# Fitting a minibinder to the aromatics and lysines of a START domain

How do you cover exposed hydrophobic side chains when they sit among lysines? That is the problem posed by this site on START domain-containing protein 10 from Brachionus. Burying nonpolar surface generally pays, while burying a charge without a partner is costly.

Target sequence: MLNLGEVRLPTDKDYENIRELCESDQGWTIDFTKNNLKIWTKQNELSPFKMIRAWAEFSDVSATVIYNVIQDDEYRRHWDTKLDSCHDICYITPCSNIGYYAIKSPKPFKNRDFVTQQCWLDLGPNKDKILFNHSVNHAKCPPKKGYVRGLSFITATVIKPTSPKSCILYYVTQSDPGGSFPVWVVNSATRVFAPKFMKKIYKASLKYEKWKAKHNPGFMPWVNPDQFSVARIDWNDIQPLDLGQFKKNQIDESQIAENQVQENDADDD

Starting binder, 82 residues: MSKKDKEKDIKIAKKSFDVYEEFLASPDFNEPYDIDELEELLEDLEEIKKEVKKEGYKIALIALLFLIEEVKEEIEDEKEDE

Predicted structure:
């Protein structure tokens, strides 16, 4: 299994581990069940931040549409209201790259950003689709002013077709947002906001094909890797991810008053 | 702050997340939220935020800032669907 800071070619075993993480009951606590949506939480030894798992059943959207909705960065800017910005840094294989993404925080907190190795696998028509990412350190994308660098220990998606026009979506994440938000608040927010995130994916999926037909319909780099707009990985750009340095650079956001939007960050040093 | 104040801070934060979860997880997955009910929830959360700031409850304030932003976003989303 890929670890924080590790950049390598994914193997069949890595994808099997992601499938097991999404589909196994071991260690998961059910926290929410309503209609066609389930949320679990899991505590592990990697972090005091809990892992969450969401499951949703879509009776009228194909697995391929869901997969394309998640993969299409241009479309993601339309439906993912938490997304501040994203771009690719380099590619590793036809099914793996290193990317940057930033997510919005409510004022007065700073936005978070992440640098991750991203991996995807499409097993074919009417077969499962598997995606995952984890945080890495790339020399050309260091922490920047105005953002708090977060860590994705794992973020994963398994999309299982249940018919040609229906599917199940699993979403799993364990992330440290950086800074010093109270762990309990982050764990609660991640759990209680997951239903809205799943609903946004669903609503976006109903509009995707019409949108895609009008917006560069042949541009699908996750299907056609010759369309990648970034260079192949330069392995000299991969740096160790120092968890001790990451924790040392944290700010205490419990001290930020609502009216202190311009406060200097400790990570500027 | 006293031990009792810290316990009340955490209790308000927990209750605020519970109210949000019951509200926004309630509608059927495919149905829109009621904008008037969302606006009432927002007003309630903003009023709690005023009291939380006045009392200096830092954990509850952080929770409310996240929750208020989520409700504002949902209101905007539902208005765009109209």
């Amino acid at each position: 299994m890929l670890n924080l800071g590790e950049v390598r070619l994914p193997t069949d075993k890595d994808y099997e581990n992601i499938r097991e993480l999404c589909e196994s009951d071991q260690g998961w606590t059910i926290d929410f069940t309503k209609n066609n949506l389930k949320i679990w939480t899991k505590q592990n030894e990697l972090s005091p931040f809990k892992m969450i798992r969401a499951w949703a059943e879509f009776s009228d959207v194909s697995a391929t549409v869901i997969y394309n909705v998640i993969q299409d960065d241009e479309y993601r800017r339309h439906w993912d209201t938490k997304l501040d910005s994203c771009h690719d840094i380099c590619y590793i294989t036809p099914c793996s790259n290193i990317g940057y993404y930033a997510i919005k925080s409510p004022k007065p907190f700073k936005n978070r950003d992440f640098v991750t190795q991203q991996c995807w696998l499409d097993l074919g028509p009417n077969k499962d689709k598997i995606l995952f990412n984890h945080s890495v350190n790339h020399a050309k994308c260091p922490p920047k002013k105005g953002y708090v660098r977060g860590l994705s220990f794992i973020t994963a998606t398994v999309i299982k077709p249940t018919s040609p026009k229906s599917c199940i979506l699993y979403y799993v994440t364990q992330s440290d947002p950086g800074g010093s938000f109270p762990v309990w608040v982050v764990n609660s927010a991640t759990r209680v906001f997951a239903p809205k995130f799943m609903k946004k994916i669903y609503k976006a999926s109903l509009k995707y094909e019409k949108w895609k037909a009008k917006h560069n319909p042949g541009f699908m780099p996750w299907v056609n890797p010759d369309q990648f707009s970034v260079a192949r990985i330069d392995w000299n750009d991969i740096q160790p991810l120092d968890l001790g340095q990451f924790k040392k650079n944290q700010i205490d956001e419990s001290q930020i008053a609502e009216n202190q939007v311009q406060e200097n960050d400790a990570d500027d040093d | 702050m006293s031990k009792k104040d810290k316990e009340k801070d955490i209790k308000i934060a927990k209750k605020s997340f519970d109210v949000y979860e019951e509200f926004l997880a309630s509608p059927d997955f495919n149905e829109p939220y009621d904008i008037d009910e969302l606006e009432e929830l927002l007003e309630d959360l903003e009023e709690i935020k005023k009291e939380v700031k006045k009392e200096g409850y830092k954990i509850a304030l952080i929770a409310l800032l996240f929750l208020i932003e989520e409700v504002k976003e949902e209101i905007e989303d539902e208005k765009e669907d109209e």

Structures and binding changes alike come from a prediction model's assessment of each interface, not from measurement. The binder has three helices, with a loop after helix 1, and each variant is made from the current lead, the best design so far.

## Helix 1 and the loop

A13P/S26E/F29Y scores far below the starting design. The model cannot place this variant reliably, so there are no new contacts to read. Proline may disrupt helix 1 where binder Ala13 met target Trp184, and tyrosine may bring an unsatisfied hydroxyl into the pocket around target Leu37, Phe58 and Met198.

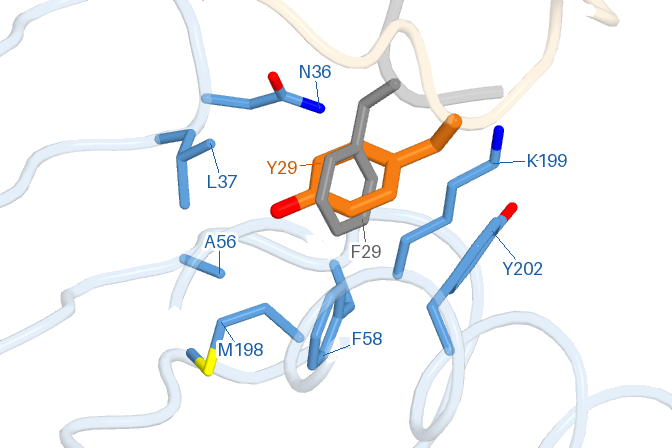
F29Y near target Leu37, Phe58, Met198 and Tyr202, with the old side chain gray, the new one orange and target residues blue. In every panel, a dashed line is a polar contact in that particular model; the discussion ignores those that don't recur across predictions.

For E21H/F29I/Y33A, the predicted effect is negative. Binder His21 trades a salt bridge with target Arg191 for hydrogen bonds and packing. In the loop, binder Ile29 stays in the pocket but misses target Leu37 and Ala56, while binder Ala33 lets go of target Lys199. Any of these losses could contribute.

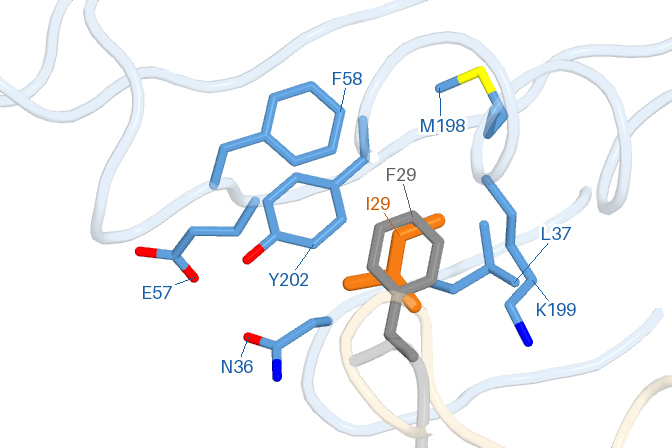
F29I among target Asn36, Leu37, Phe58 and Met198.

A13L/K58H/D81E lands far below the current lead. Binder Leu13 still touches target Trp184, but binder Phe17 loses that tryptophan and target Val185, suggesting that leucine crowds its neighbor. On helix 3, binder His58 reaches target Glu258, and binder Glu81 keeps the salt bridge to target Lys207 but not Lys203.

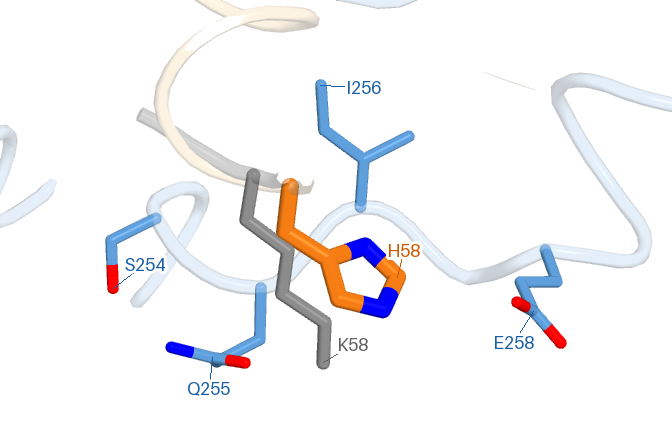
K58H beside target Ser254, Gln255 and Glu258.

F17W/S26H/I59Y has a strongly negative predicted effect. Despite its larger ring, binder Trp17 loses target Trp184 and Val185. Binder Tyr59 picks up target Pro182 and Trp184, while binder His26 finds no lasting partner. Binder Tyr20 and Phe66 both leave target Phe193, so the added bulk may shift how the helices sit.

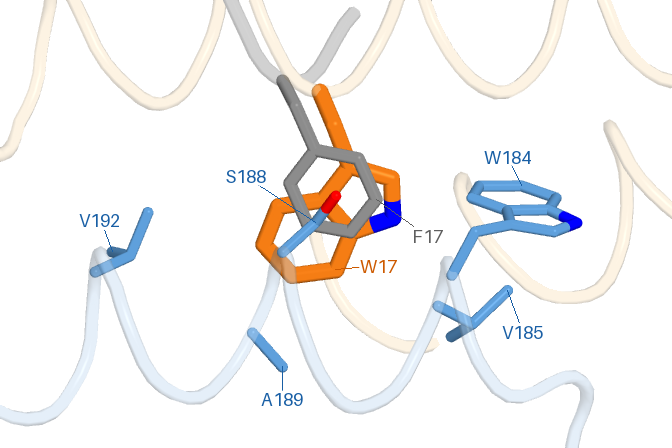
F17W with target Trp184, Val185, Ser188, Ala189 and Val192.

With F17Y/E21R/E74R, the design scores far below the current lead. Binder Tyr17 loses the same contacts that tryptophan did. Binder Arg21 pairs with target Asp31 but lies close to target Arg191, and binder Arg74 approaches target Lys199. Charge repulsion plausibly adds to the poorer packing.

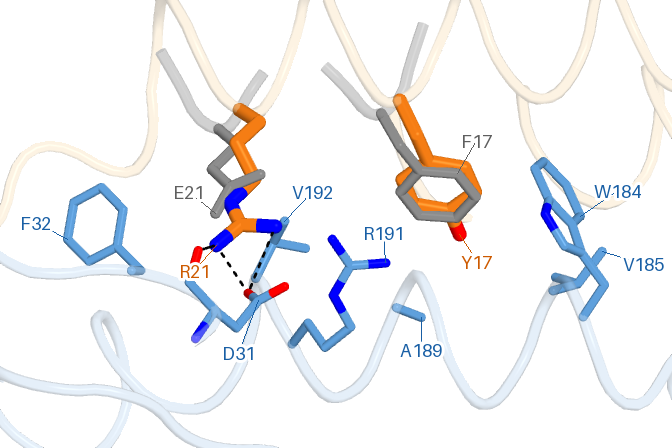
F17Y and E21R near target Asp31, Trp184, Val185 and Arg191.

F17Y/N30V/K53R scores below the current lead. Once more, binder Tyr17 misses target Trp184 and Val185, which suggests that phenylalanine fits this surface best. Polar losses complicate that reading: binder Val30 gives up the hydrogen bond to target Tyr202, and binder Arg53, in helix 2, drops the salt bridge to target Glu258.

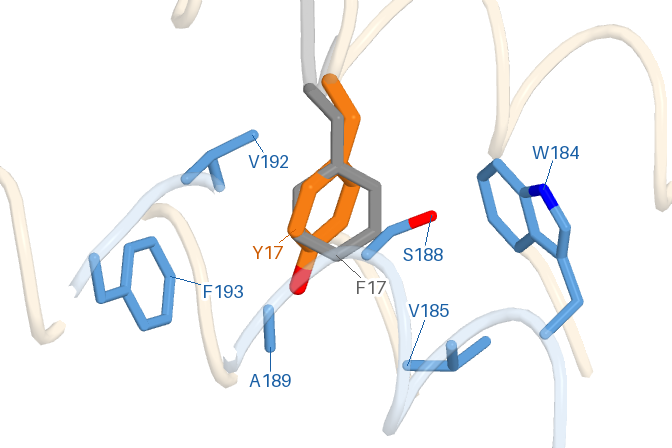
F17Y alongside target Trp184, Val185, Ala189 and Val192.

## Around target Phe32, Arg191 and Lys196

The predicted effect of E21Y/K49Y/E73Y is strongly negative. Each mutation removes charge pairing: binder Glu21 with target Arg191, binder Lys49 with target Glu258, and binder Glu73 with target Lys82 and Lys196. Binder Tyr21 and Tyr73 still lie against the target, but neutral rings apparently make poor substitutes here.

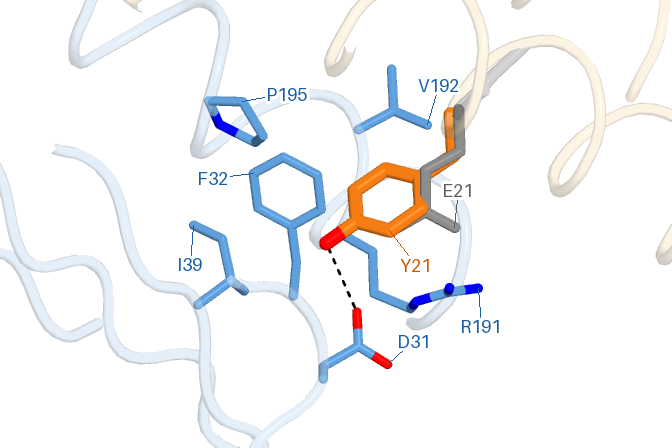
E21Y among target Asp31, Phe32, Arg191 and Val192.

K14Q/A25R/E70L comes in far below the current lead. Binder Gln14 retains target Trp184, and binder Arg25 gains a salt bridge to target Asp31, though near the like charge of target Arg191. On helix 3, E70L removes salt bridges to target Lys82 and Lys196. Several binder residues also come off target Phe193, so the glutamate may help hold the surrounding packing in place.

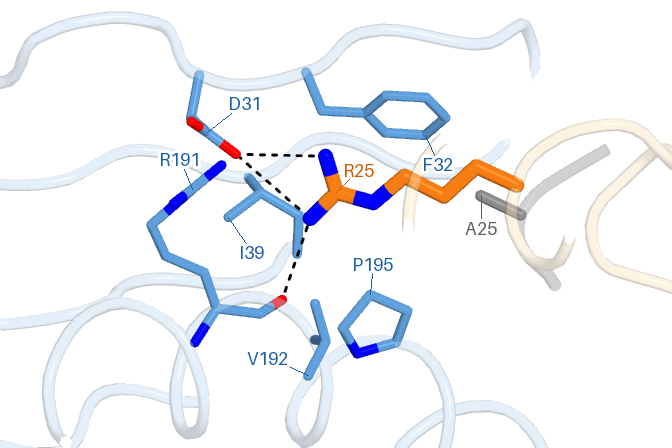
A25R near target Asp31, Phe32 and Arg191.

A25Q/E69D/E74F scores above the starting design and becomes the current lead, with all three mutations carried forward. Binder Asp69 keeps target Pro106 and adds a salt bridge to target Lys82. Binder Phe74 rests on target Lys196, which the glutamate only grazed; a lysine offers a hydrocarbon stem as well as a charge. Binder Gln25 stays on target Phe32, while nearby binder Leu24 and Pro27 gain backbone hydrogen bonds to target Lys34. No single mutation can be given the credit.

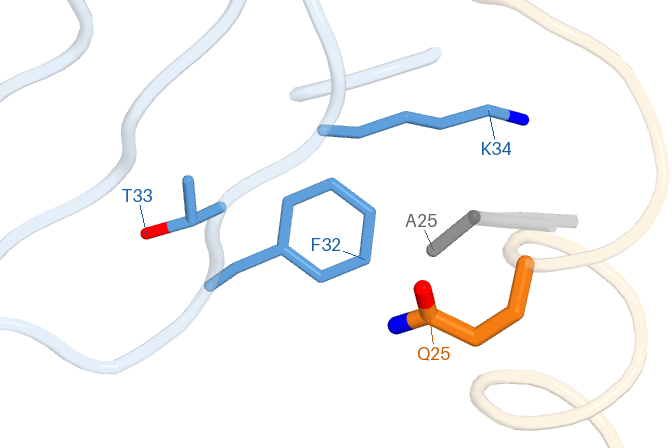
A25Q beside target Phe32, Thr33 and Lys34, with the old binder overlaid on the new pose.

## Helix 3 and the loop

Y33K/E70L/F74L has a large negative predicted effect. Binder Leu70 touches target Val192, Phe193 and Lys196 this time, yet still lacks the salt bridges, suggesting that packing cannot replace the charge. Binder Leu74 keeps contact with target Lys196, whereas binder Lys33 loses target Lys199.

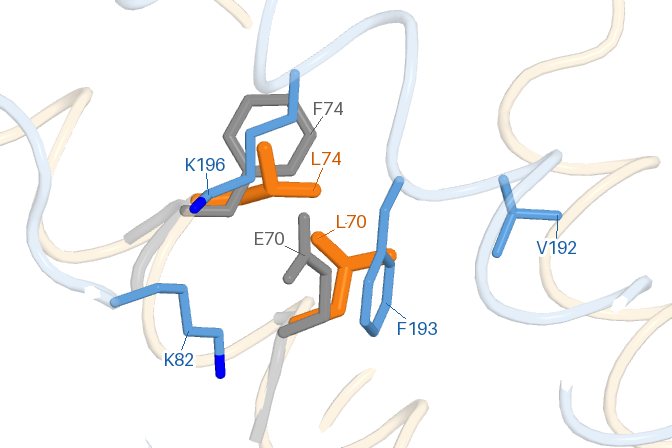
E70L and F74L with target Lys82, Val192, Phe193 and Lys196.

Q25K/F29I/E73D scores about level with the current lead and is not kept. Binder Lys25 still meets target Phe32, and binder Ile29 retains much of the pocket, so isoleucine need not have caused the earlier drop. Binder Asp73 keeps target Thr81 and Lys196 while exchanging target Lys82 for Lys200. With several lysines nearby, a shorter acid seems able to find partners.

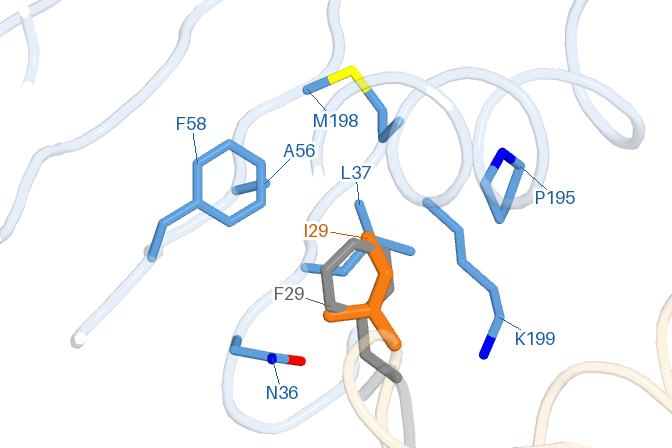
F29I near target Asn36, Leu37, Met198 and Lys199.

For K50R/I62A/F66Y, the predicted effect is negative. Binder Ile62 spanned target Phe109, Phe181 and Pro182, but alanine reaches only Phe181. Binder Tyr66 preserves the old ring's contacts, and binder position 50 has no stable contact either way. Lost packing is the simplest explanation, although the added hydroxyl could also cost something.

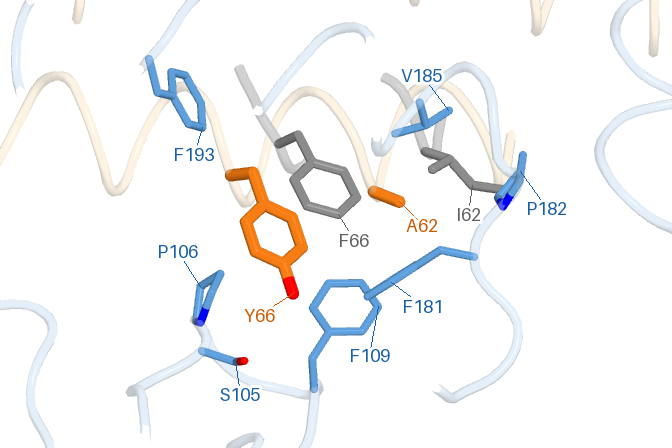
F66Y and I62A among target Pro106, Phe109, Phe181 and Pro182.

K14H/E70K/E73H falls far below the current lead. Binder His14 settles against target Trp184, but binder Lys70 and His73 both lose the salt bridges to target Lys82 and Lys196. Since binder Lys70 retains the glutamate's packing partners, charge again looks like the missing ingredient.

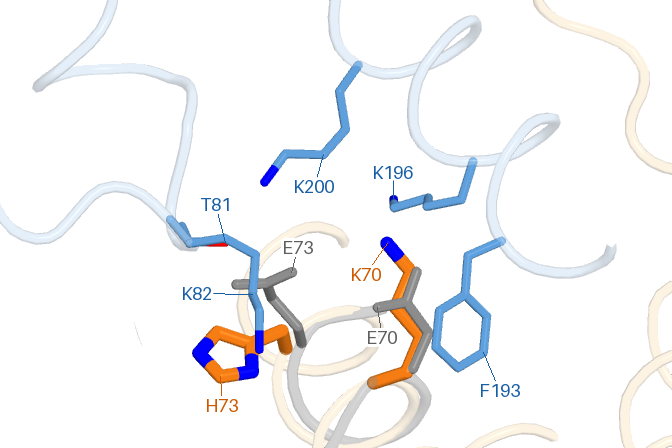
E73H and E70K beside target Thr81, Lys82, Phe193 and Lys196.

The predicted effect of I59V/F66M/E76K is roughly neutral, leaving the current lead in place. Binder Val59 keeps target Pro182 and Trp184, and binder Lys76 has no consistent partner. Binder Met66 holds target Phe181 and Phe193, swapping Pro106 and Phe109 for Val185. A flexible hydrophobic chain can apparently stand in for the ring.

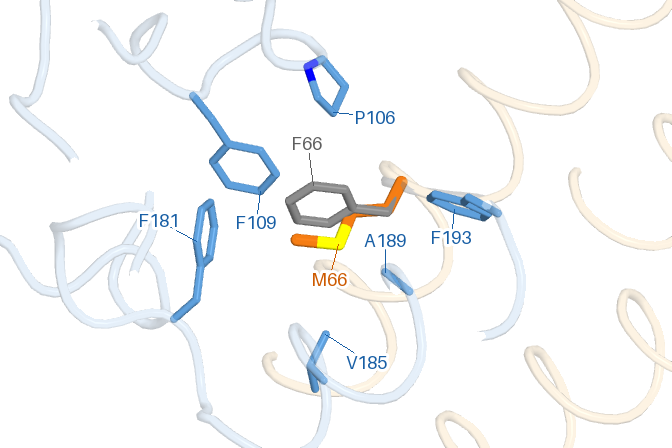
F66M with target Pro106, Phe109, Phe181, Val185 and Phe193.

L24T/F66M/E70L scores far below the current lead. On helix 1, binder Thr24 loses target Phe32, Pro195 and Lys34. Binder Leu70 again forfeits its salt bridges, and neither it nor binder Met66 reaches target Phe193. Because F66M was tolerated in other company, suspicion falls mainly on the other two mutations.

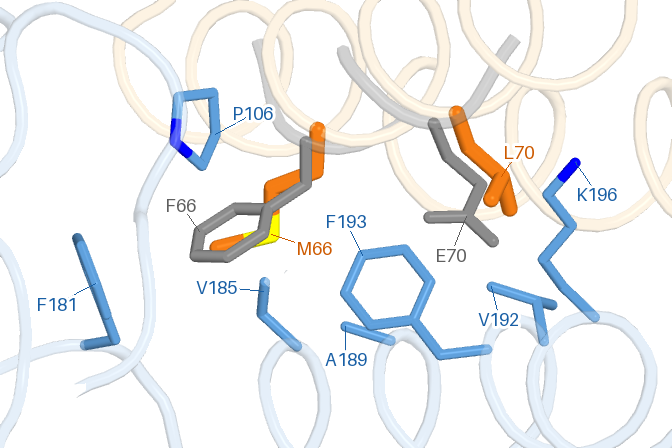
F66M and E70L near target Phe181, Val185, Phe193 and Lys196.

I10N/N30F/Y33A has a positive predicted effect and becomes the current lead. Binder Asn30 touched only target Tyr202, whereas Phe30 also reaches target Asn36, Leu37, Ala56, Phe58, Met198 and Lys199. Its neighbor, binder Phe29, moves off target Phe58 and onto Pro195. Binder Asn10 adds a hydrogen bond to target Trp184, while binder Ala33 only brushes target Lys199. Fuller coverage of the pocket is an appealing explanation, but no variant isolates it.

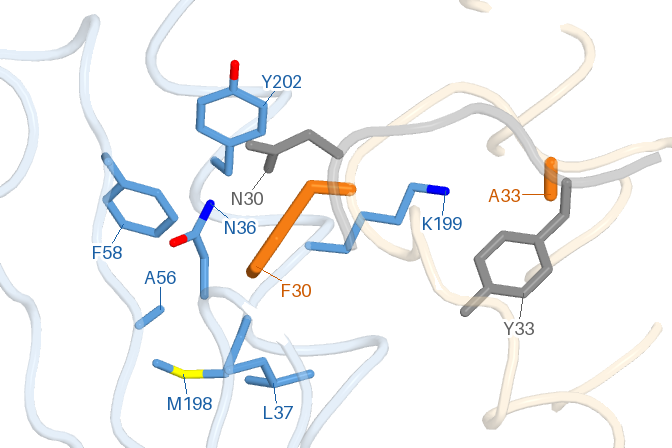
N30F and Y33A with target Leu37, Phe58, Met198, Lys199 and Tyr202.

## The whole interface

The best design overall combines A25Q/E69D/E74F with I10N/N30F/Y33A. It scores above the start, and its interface is confidently predicted.

Final sequence: MSKKDKEKDNKIAKKSFDVYEEFLQSPDFFEPADIDELEELLEDLEEIKKEVKKEGYKIALIALLFLIDEVKEFIEDEKEDE

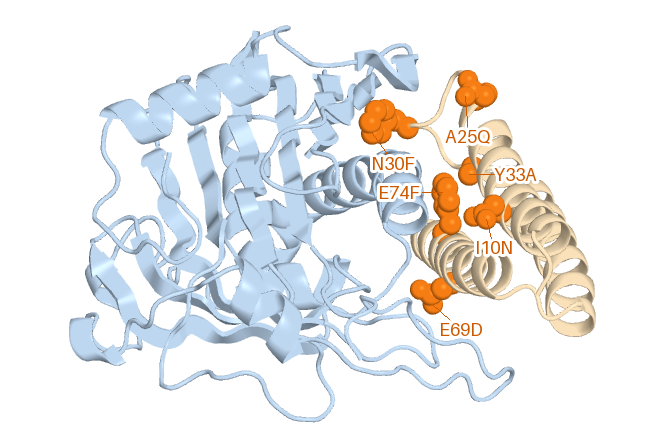
The final complex, with the target pale blue, the binder pale orange and side chains that differ from the start as orange spheres.

The predictions favor closely fitted hydrophobic side chains bordered by acids, though every lesson here is inferred from grouped mutations. On binder helix 1, that means Phe17 against target Trp184 and Val185, a small residue at 13, Leu24 against target Phe32, and Glu21 opposite target Arg191. In the binder loop, they favor Phe30 in the pocket with a hydrophobic neighbor at 29.

On binder helix 3, they favor substantial nonpolar side chains at 62 and 66, with Phe74 along target Lys196 and acids at 69, 70 and 73 facing the target's lysines. The clearest pattern is at binder Glu70, since every variant that replaces it scores far lower. Avoid neutralizing or reversing the acids at binder positions 21, 70 and 73, enlarging Phe17, trimming Ile62 to alanine, or putting proline within helix 1.